# Mutating a nanobody against a fungal inhibitor I9 domain

The target is an inhibitor I9 domain-containing protein from Leotiomycetes, possibly just one domain of it: MPEFIVAVKSGLSEEEYSKAQTHAKEKGGRIVSAFDRTGIMPGFVVDFPADSVSTLESGPHVESVEPNGEMRKQ

The starting binder is a 120-residue nanobody: QVQLQESGGGLVQPGGSLRLSCTASESSDNLQYMGWYRQISGKERELVARIRVKDGRTDYSDSVKGRFTITRDNTKNTVYLQMNSLKRGDTAVYYCNAAFLYGREVDNIWGQGTQVTVSS

Predicted structure:
Amino acid sequence: MPEFIVAVKSGLSEEEYSKAQTHAKEKGGRIVSAFDRTGIMPGFVVDFPADSVSTLESGPHVESVEPNGEMRKQ
Amino acid sequence: QVQLQESGGGLVQPGGSLRLSCTASESSDNLQYMGWYRQISGKERELVARIRVKDGRTDYSDSVKGRFTITRDNTKNTVYLQMNSLKRGDTAVYYCNAAFLYGREVDNIWGQGTQVTVSS
């Protein structure tokens, strides 16, 4: 299953940050890692079906979704 | 180890301009974002502006949009923050920040901060 980098808005509370990750999990994703909420690149890496990327993009507080190229080799 | 060096802060009158610069000590293909945060006394650090290295896309906080411009010089590993129409409320310590992605983890590197004071 390919990995995607999900970027979220900066300045989110812990609750808002968790809500973005929970949405991805509820839609069938598996959170592989999460970045520092307070840094310039807040977000997380998630395993998710490539044909369903629009579902990730519609998540709360999500700004962008990009393939994690090194991890796509599966 | 990557380090960030900021410069360009100082004292300026309302309506004035300053340009901040931030230079990374080395280049890396893993560098994803560079940008600026500020910390107004008594408040949490907040994003001011950031630039995505791969395509140059910029994002600004609403409080600075239209007044501040972030640019990057790829040949010098340097980002600039042009601050125009400065207001007393822009007084803060401004921190450069860079995010590097290594596999599945992000390293956030911070500068030491530079003081900007807007006062008559």

Numbering is sequential along each chain and follows no antibody scheme. Nothing here has been measured: all structures and effects on binding are predictions.

The site centres on two hydrophobic loop residues of the target, I40 and M41. The binder packs Q32, Y33, A99 and V106 against one or both, while its Y37, R50, N97 and N108 hydrogen-bond to the loop's backbone. CDR2 faces the target's acidic E63 and E66. CDR3 covers target F35 and reaches the target's strand residues E3, V32 and S33. Each variant is built on the baseline, the best design so far, and compared with it.

## Q32I + E105Y

The Q32I + E105Y variant is predicted to be a worse binder than the baseline. In the starting design, Q32 of CDR1 rests against target M41, while E105 of CDR3 only grazes target F35. The variant cannot be placed reliably, so there are no new contacts to show which mutation is responsible.

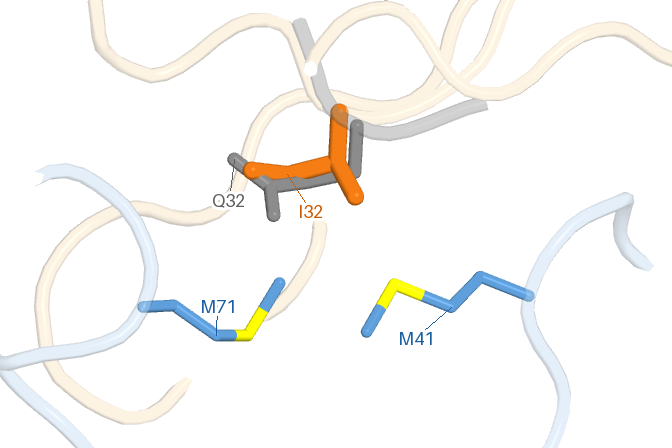
Q32I near target M41 and M71, with the old side chain in gray, the new one in orange and target residues in blue. These views use one predicted model apiece and draw its polar contacts as dashes; only those that persist from model to model count as bonds in the text.

## G35F + G103S

With G35F + G103S, the binder is a far weaker predicted hit. Its G35, in CDR1, lies just within reach of target I40, and the backbone of G103, in CDR3, hydrogen-bonds to target N68. No dependable pose emerges. Either glycine may occupy a spot with little room for a side chain.

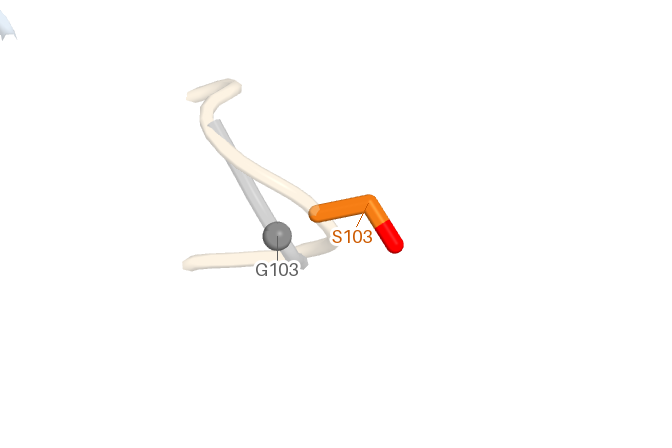
G103S, with the variant laid onto the baseline's pose and no target residue near enough to draw.

## Y33N + R104Q

Following Y33N + R104Q, the modelled complex is about as stable as before. In CDR1, N33 keeps the tyrosine's contact with target I40 but loses M41. In CDR3, Q104 trades a salt bridge to target E3 for a hydrogen bond and packing, adds target V45, and retains target V32 and the backbone bond to S33. Either both mutations are tolerated or their effects cancel.

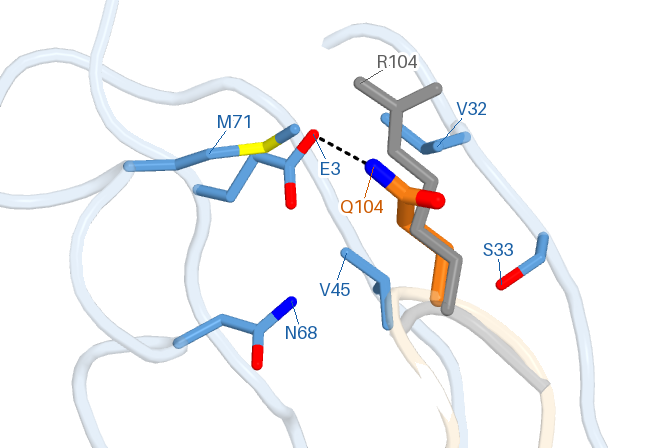
R104Q with target E3, V32, S33 and V45.

## L101V

The L101V variant's predicted affinity sinks below the baseline's. L101, in CDR3, lies against the ring of target F35, and with valine the binding mode becomes uncertain. Both side chains are hydrophobic, so leucine's longer reach or its shape probably matters.

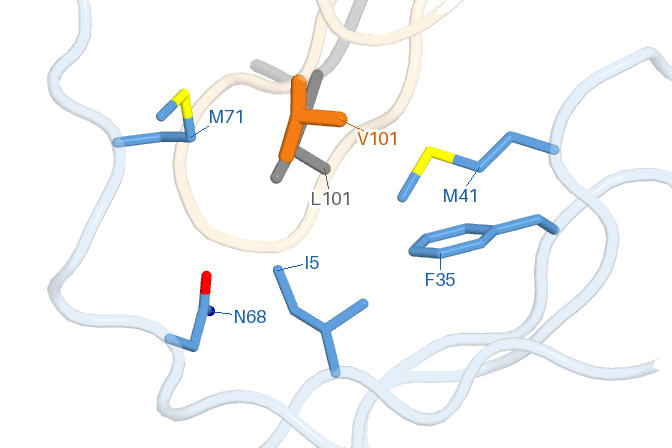
L101V among target I5, F35, M41 and N68.

## Q32L + Y33K

Swapped into the baseline, Q32L + Y33K impairs predicted binding. L32 still meets target M41, as the glutamine does. K33 also reaches that methionine but loses the tyrosine's contact with target I40. A charge beside this hydrophobic pair could be costly, though the leucine may share the blame.

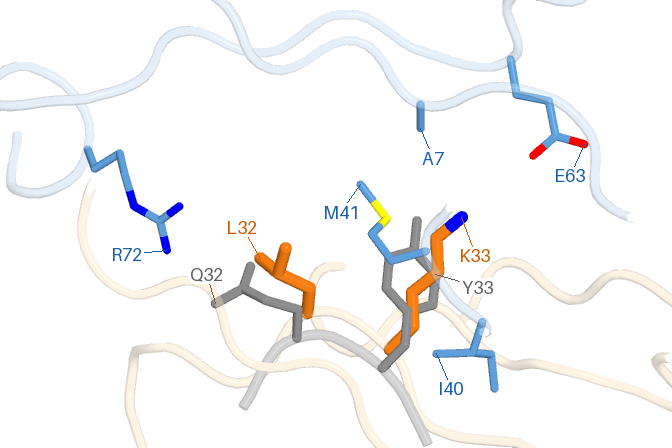
Q32L + Y33K with target A7, I40, M41 and E63.

## Y33W + A99S

The Y33W + A99S variant is predicted to perform worse than the baseline. Both original residues touch target M41, and Y33 also covers target I40. The new pose is too uncertain to interpret. A bulkier ring in CDR1 or a hydroxyl at CDR3 position 99 could each disturb this packing.

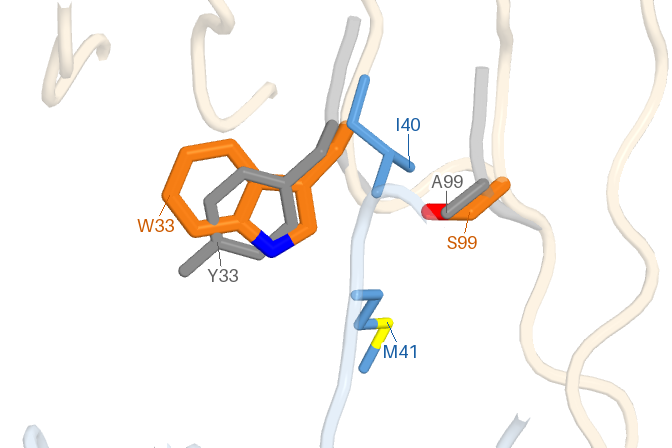
Y33W + A99S beside target I40 and M41.

## Y33F

The Y33F variant is computed to be about as good a binder as the baseline. Phenylalanine covers target I40 and M41 as tyrosine does, which suggests that the hydroxyl adds little. The starting design remains the baseline.

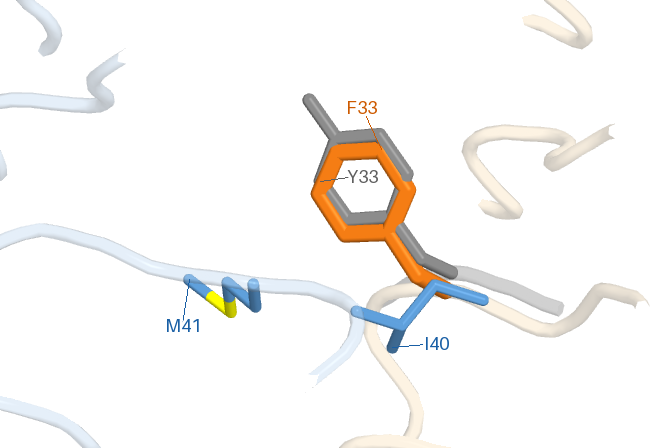
Y33F beside target I40 and M41.

## G35T + L101Y

The binder carrying G35T + L101Y is a much weaker hit in the prediction. The mutations add bulk at positions facing target I40 and F35, respectively, and the variant finds no convincing placement. Crowding at either position is plausible.

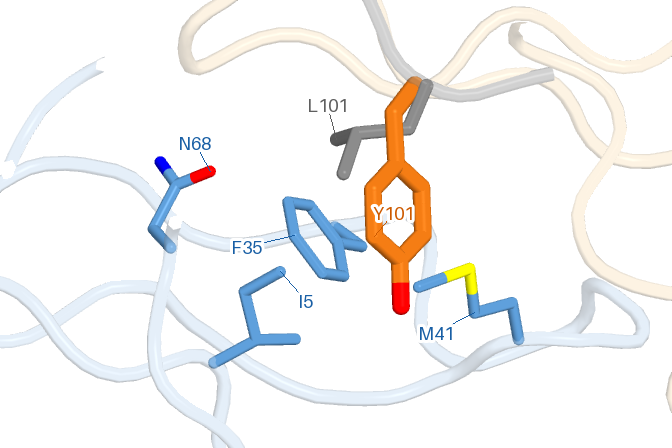
L101Y, with the variant laid onto the baseline's pose, among target I5, F35, M41 and N68.

## N108Y

After N108Y, the complex is predicted to be more stable, and this variant becomes the baseline. The CDR3 asparagine hydrogen-bonds to the backbone of target I40, whereas the tyrosine lies against target D36, G39 and I40. The broad ring apparently more than pays for that bond and for another lost between binder Y37 and the backbone of target G39.

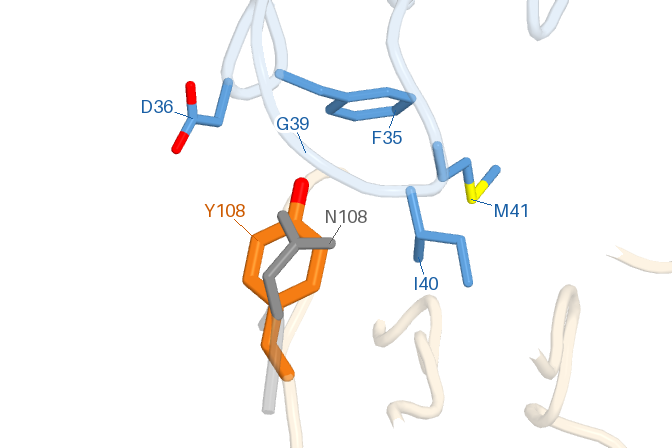
N108Y with target F35, D36, G39, I40 and M41.

## K54T + D55N

With K54T + D55N, computed affinity rises above the baseline's, and both CDR2 mutations are carried forward. T54 hydrogen-bonds to target E66, replacing the lysine's salt bridge and packing. D55 has no steady contact, while N55 brushes target S64 and E66. Elsewhere, binder R104 loses contact with target V45 and M71, and binder Y108 with target G39. Removing an aspartate near an acidic patch may help, but neither mutation is tested alone.

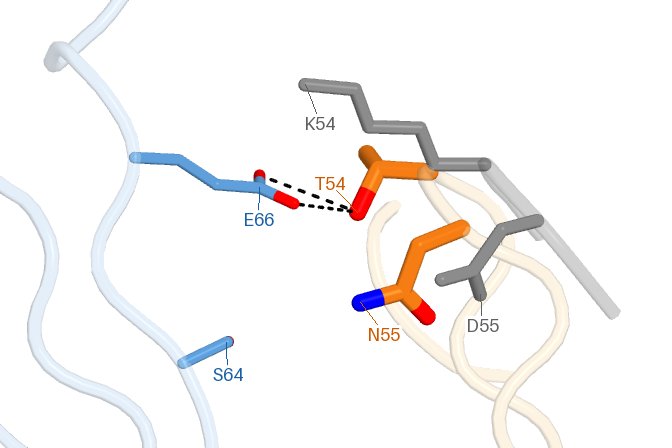
K54T + D55N near target S64 and E66.

## R104E

Introduced into the baseline, R104E leaves predicted binding about the same, so the baseline stands. The salt bridge with target E3 gives way to neighbouring like charges. However, the glutamate packs against target E3, V32 and V45 and keeps the backbone bond to target S33. Packing and backbone geometry seem to matter more here than charge.

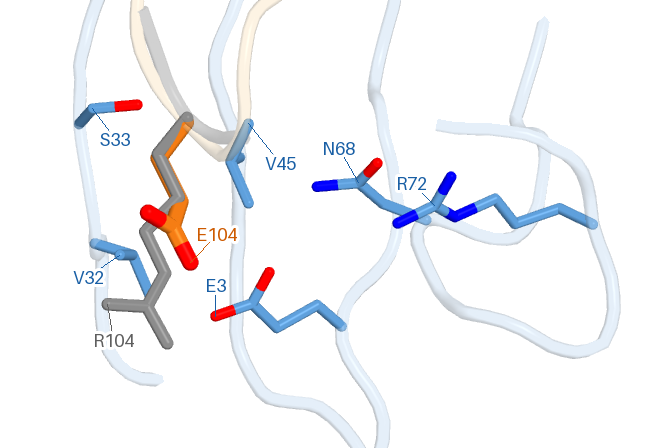
R104E with target E3, V32, S33 and V45.

## G35F + N55G

Against the target, G35F + N55G is predicted to fare far worse than the baseline. Binder G35 only skims target I40, and binder N55 skims target S64 and E66. The variant's position is unresolved. G35F again accompanies a large loss, which points toward a clash, although glycine at 55 could also loosen CDR2.

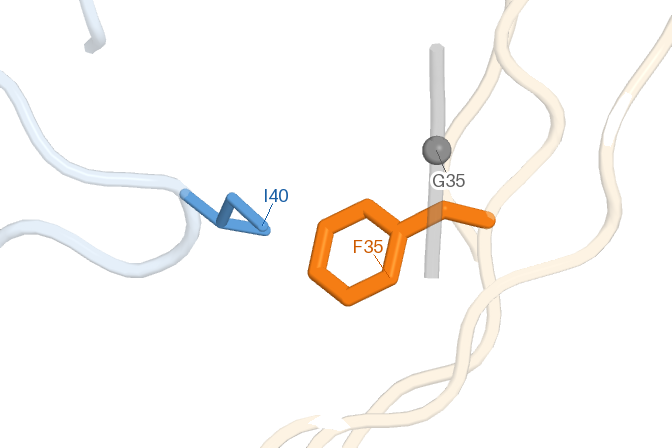
G35F beside target I40.

## R50K

The R50K variant is expected to bind about as well as the baseline and is not kept. Like arginine, this CDR2 lysine packs against target I40 and hydrogen-bonds to its backbone. It gives up the salt bridge to target E63 and gains a hydrogen bond to target S10, apparently an even trade.

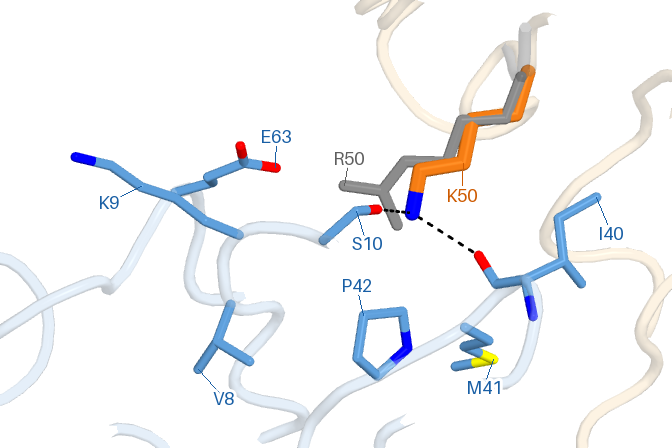
R50K with target V8, S10, I40 and E63.

## G35A + L101K

G35A + L101K gives a far weaker predicted hit than the baseline. A35 presses on target I40, which glycine hardly reaches. K101 keeps the leucine's contact with target I5 and bonds to target N68, but leaves target F35. Binder A99 and Y108 gain packing on target I40 and G39, respectively, while binder Y37 and T54 lose hydrogen bonds to the target's I40 backbone and E66. The added methyl may displace the target loop, or lysine may suit the hydrophobic patch poorly.

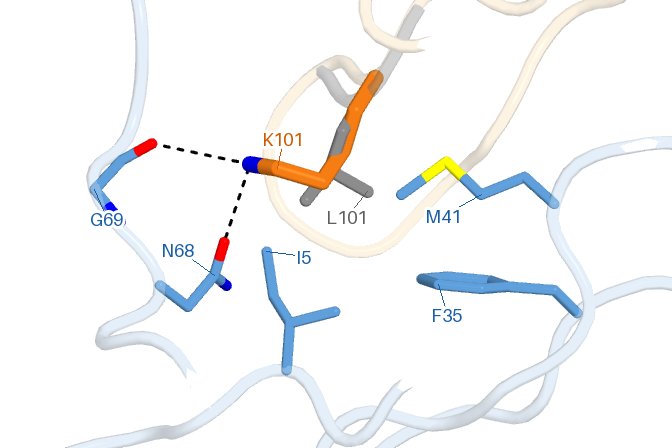
L101K among target I5, F35, M41 and N68.

## M34I + R104E

Following M34I + R104E, the modelled complex is more stable, and both mutations join the baseline. E104 again exchanges the salt bridge for packing on target E3 and V45, while retaining target V32 and S33. Because R104E alone is neutral on the same baseline, the gain appears to need M34I. The contacts do not explain it, since either side chain at this CDR1 position only grazes target I40.

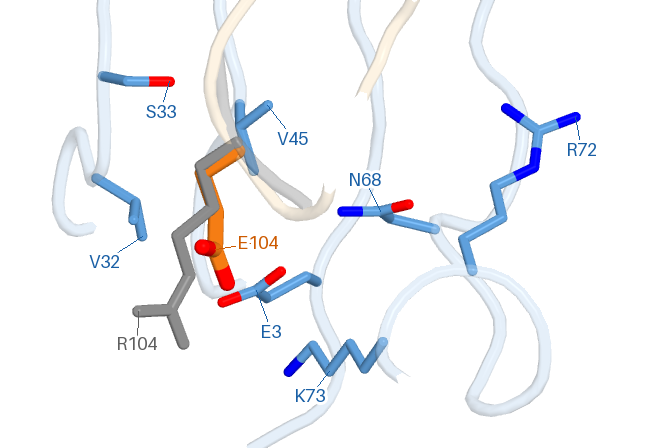
R104E with target E3, V32, S33, V45 and K73.

## Q32V

The Q32V variant's predicted affinity falls far below the baseline's. Valine still touches target M41, so the local contact does not explain the drop. Elsewhere, binder Y37, L47 and Y108 gain contacts with the target's loop, but T54 loses its hydrogen bond to target E66, R57 loses its salt bridge to target E63, and D59 is no longer near that glutamate. This suggests a shift that draws CDR2 off the acidic patch.

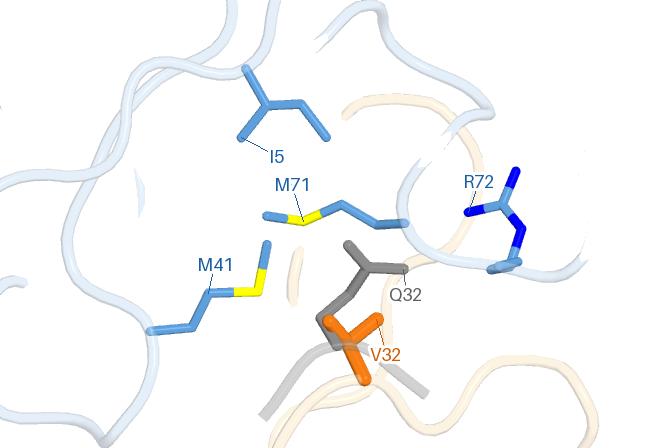
Q32V with target I5, M41, M71 and R72.

## R50N + L101F

Placed in the baseline, R50N + L101F severely impairs predicted binding. Binder R50 normally holds target I40 and E63, and binder L101 sits against target I5 and F35. The variant yields no trustworthy arrangement. Asparagine may be too short to replace arginine, or phenylalanine too bulky for the leucine's place.

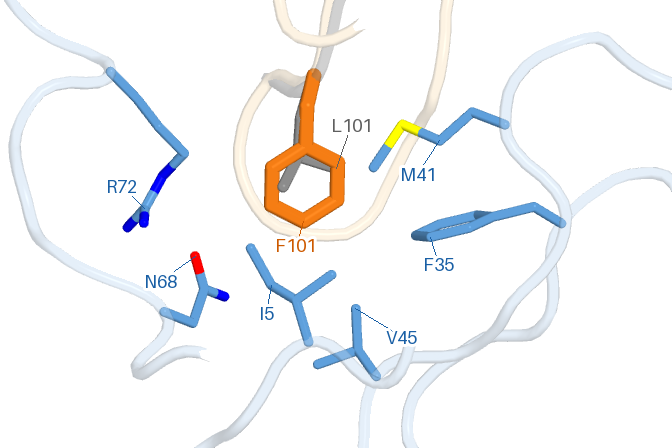
L101F among target I5, F35, M41 and V45.

## Y33I + N55L

The Y33I + N55L variant is computed to perform worse than the baseline. I33 retains contact with target I40 and M41, though perhaps with a poorer fit than the ring. L55 packs against target E66, which asparagine only brushes, and may shield that charge from water without offering a hydrogen bond. The two effects cannot be separated.

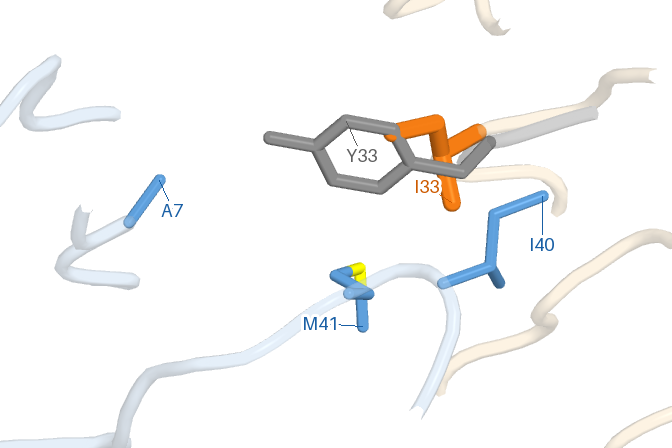
Y33I with target A7, I40 and M41.

## M34I + K54T + D55N + R104E + N108Y

The best design overall carries these mutations. It is predicted to bind far better than the starting nanobody, and its interface is modelled with confidence.

Its sequence is: QVQLQESGGGLVQPGGSLRLSCTASESSDNLQYIGWYRQISGKERELVARIRVTNGRTDYSDSVKGRFTITRDNTKNTVYLQMNSLKRGDTAVYYCNAAFLYGEEVDYIWGQGTQVTVSS

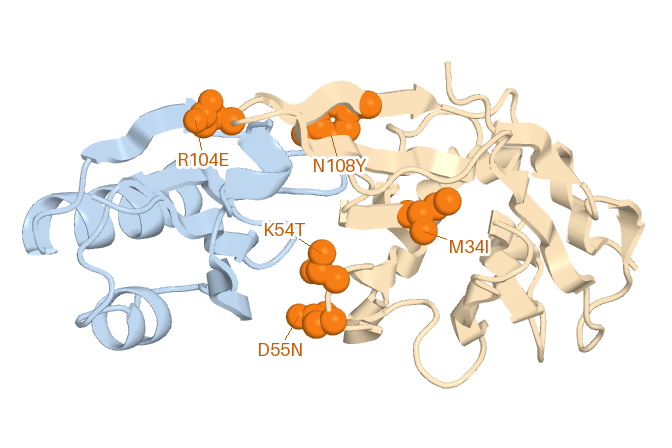
The whole final complex, with the target in pale blue, the binder in pale orange and side chains that differ from the start as orange spheres.

## What this target wants from a binder

The predictions favor a binder that encloses target I40 and M41 while hydrogen-bonding to their loop's backbone. Binder Y37 and R50 supply those bonds, with lysine an acceptable substitute at 50. Binder Q32, Y33, N97, A99, V106 and Y108 supply the packing. Tyrosine is preferred to asparagine at 108, phenylalanine serves as well as tyrosine at 33, and isoleucine at 34 appears to help indirectly.

On one flank, the predictions favor leucine at binder position 101 against target I5 and F35, with backbone bonds from binder 103 and 104 to target N68 and S33. Position 104 accepts either charge. On the other flank, binder R52 and R57 pair with target E66 and E63, and the neutral, polar T54 and N55 are together preferred to lysine and aspartate.

The clearest things to avoid are valine at binder position 32 or 101, each predicted to weaken binding on its own. More broadly, every variant that replaces binder Q32, G35 or L101 fares worse. G35 is never mutated alone, but even alanine there accompanies a large predicted loss, so the space beside target I40 is probably best left open.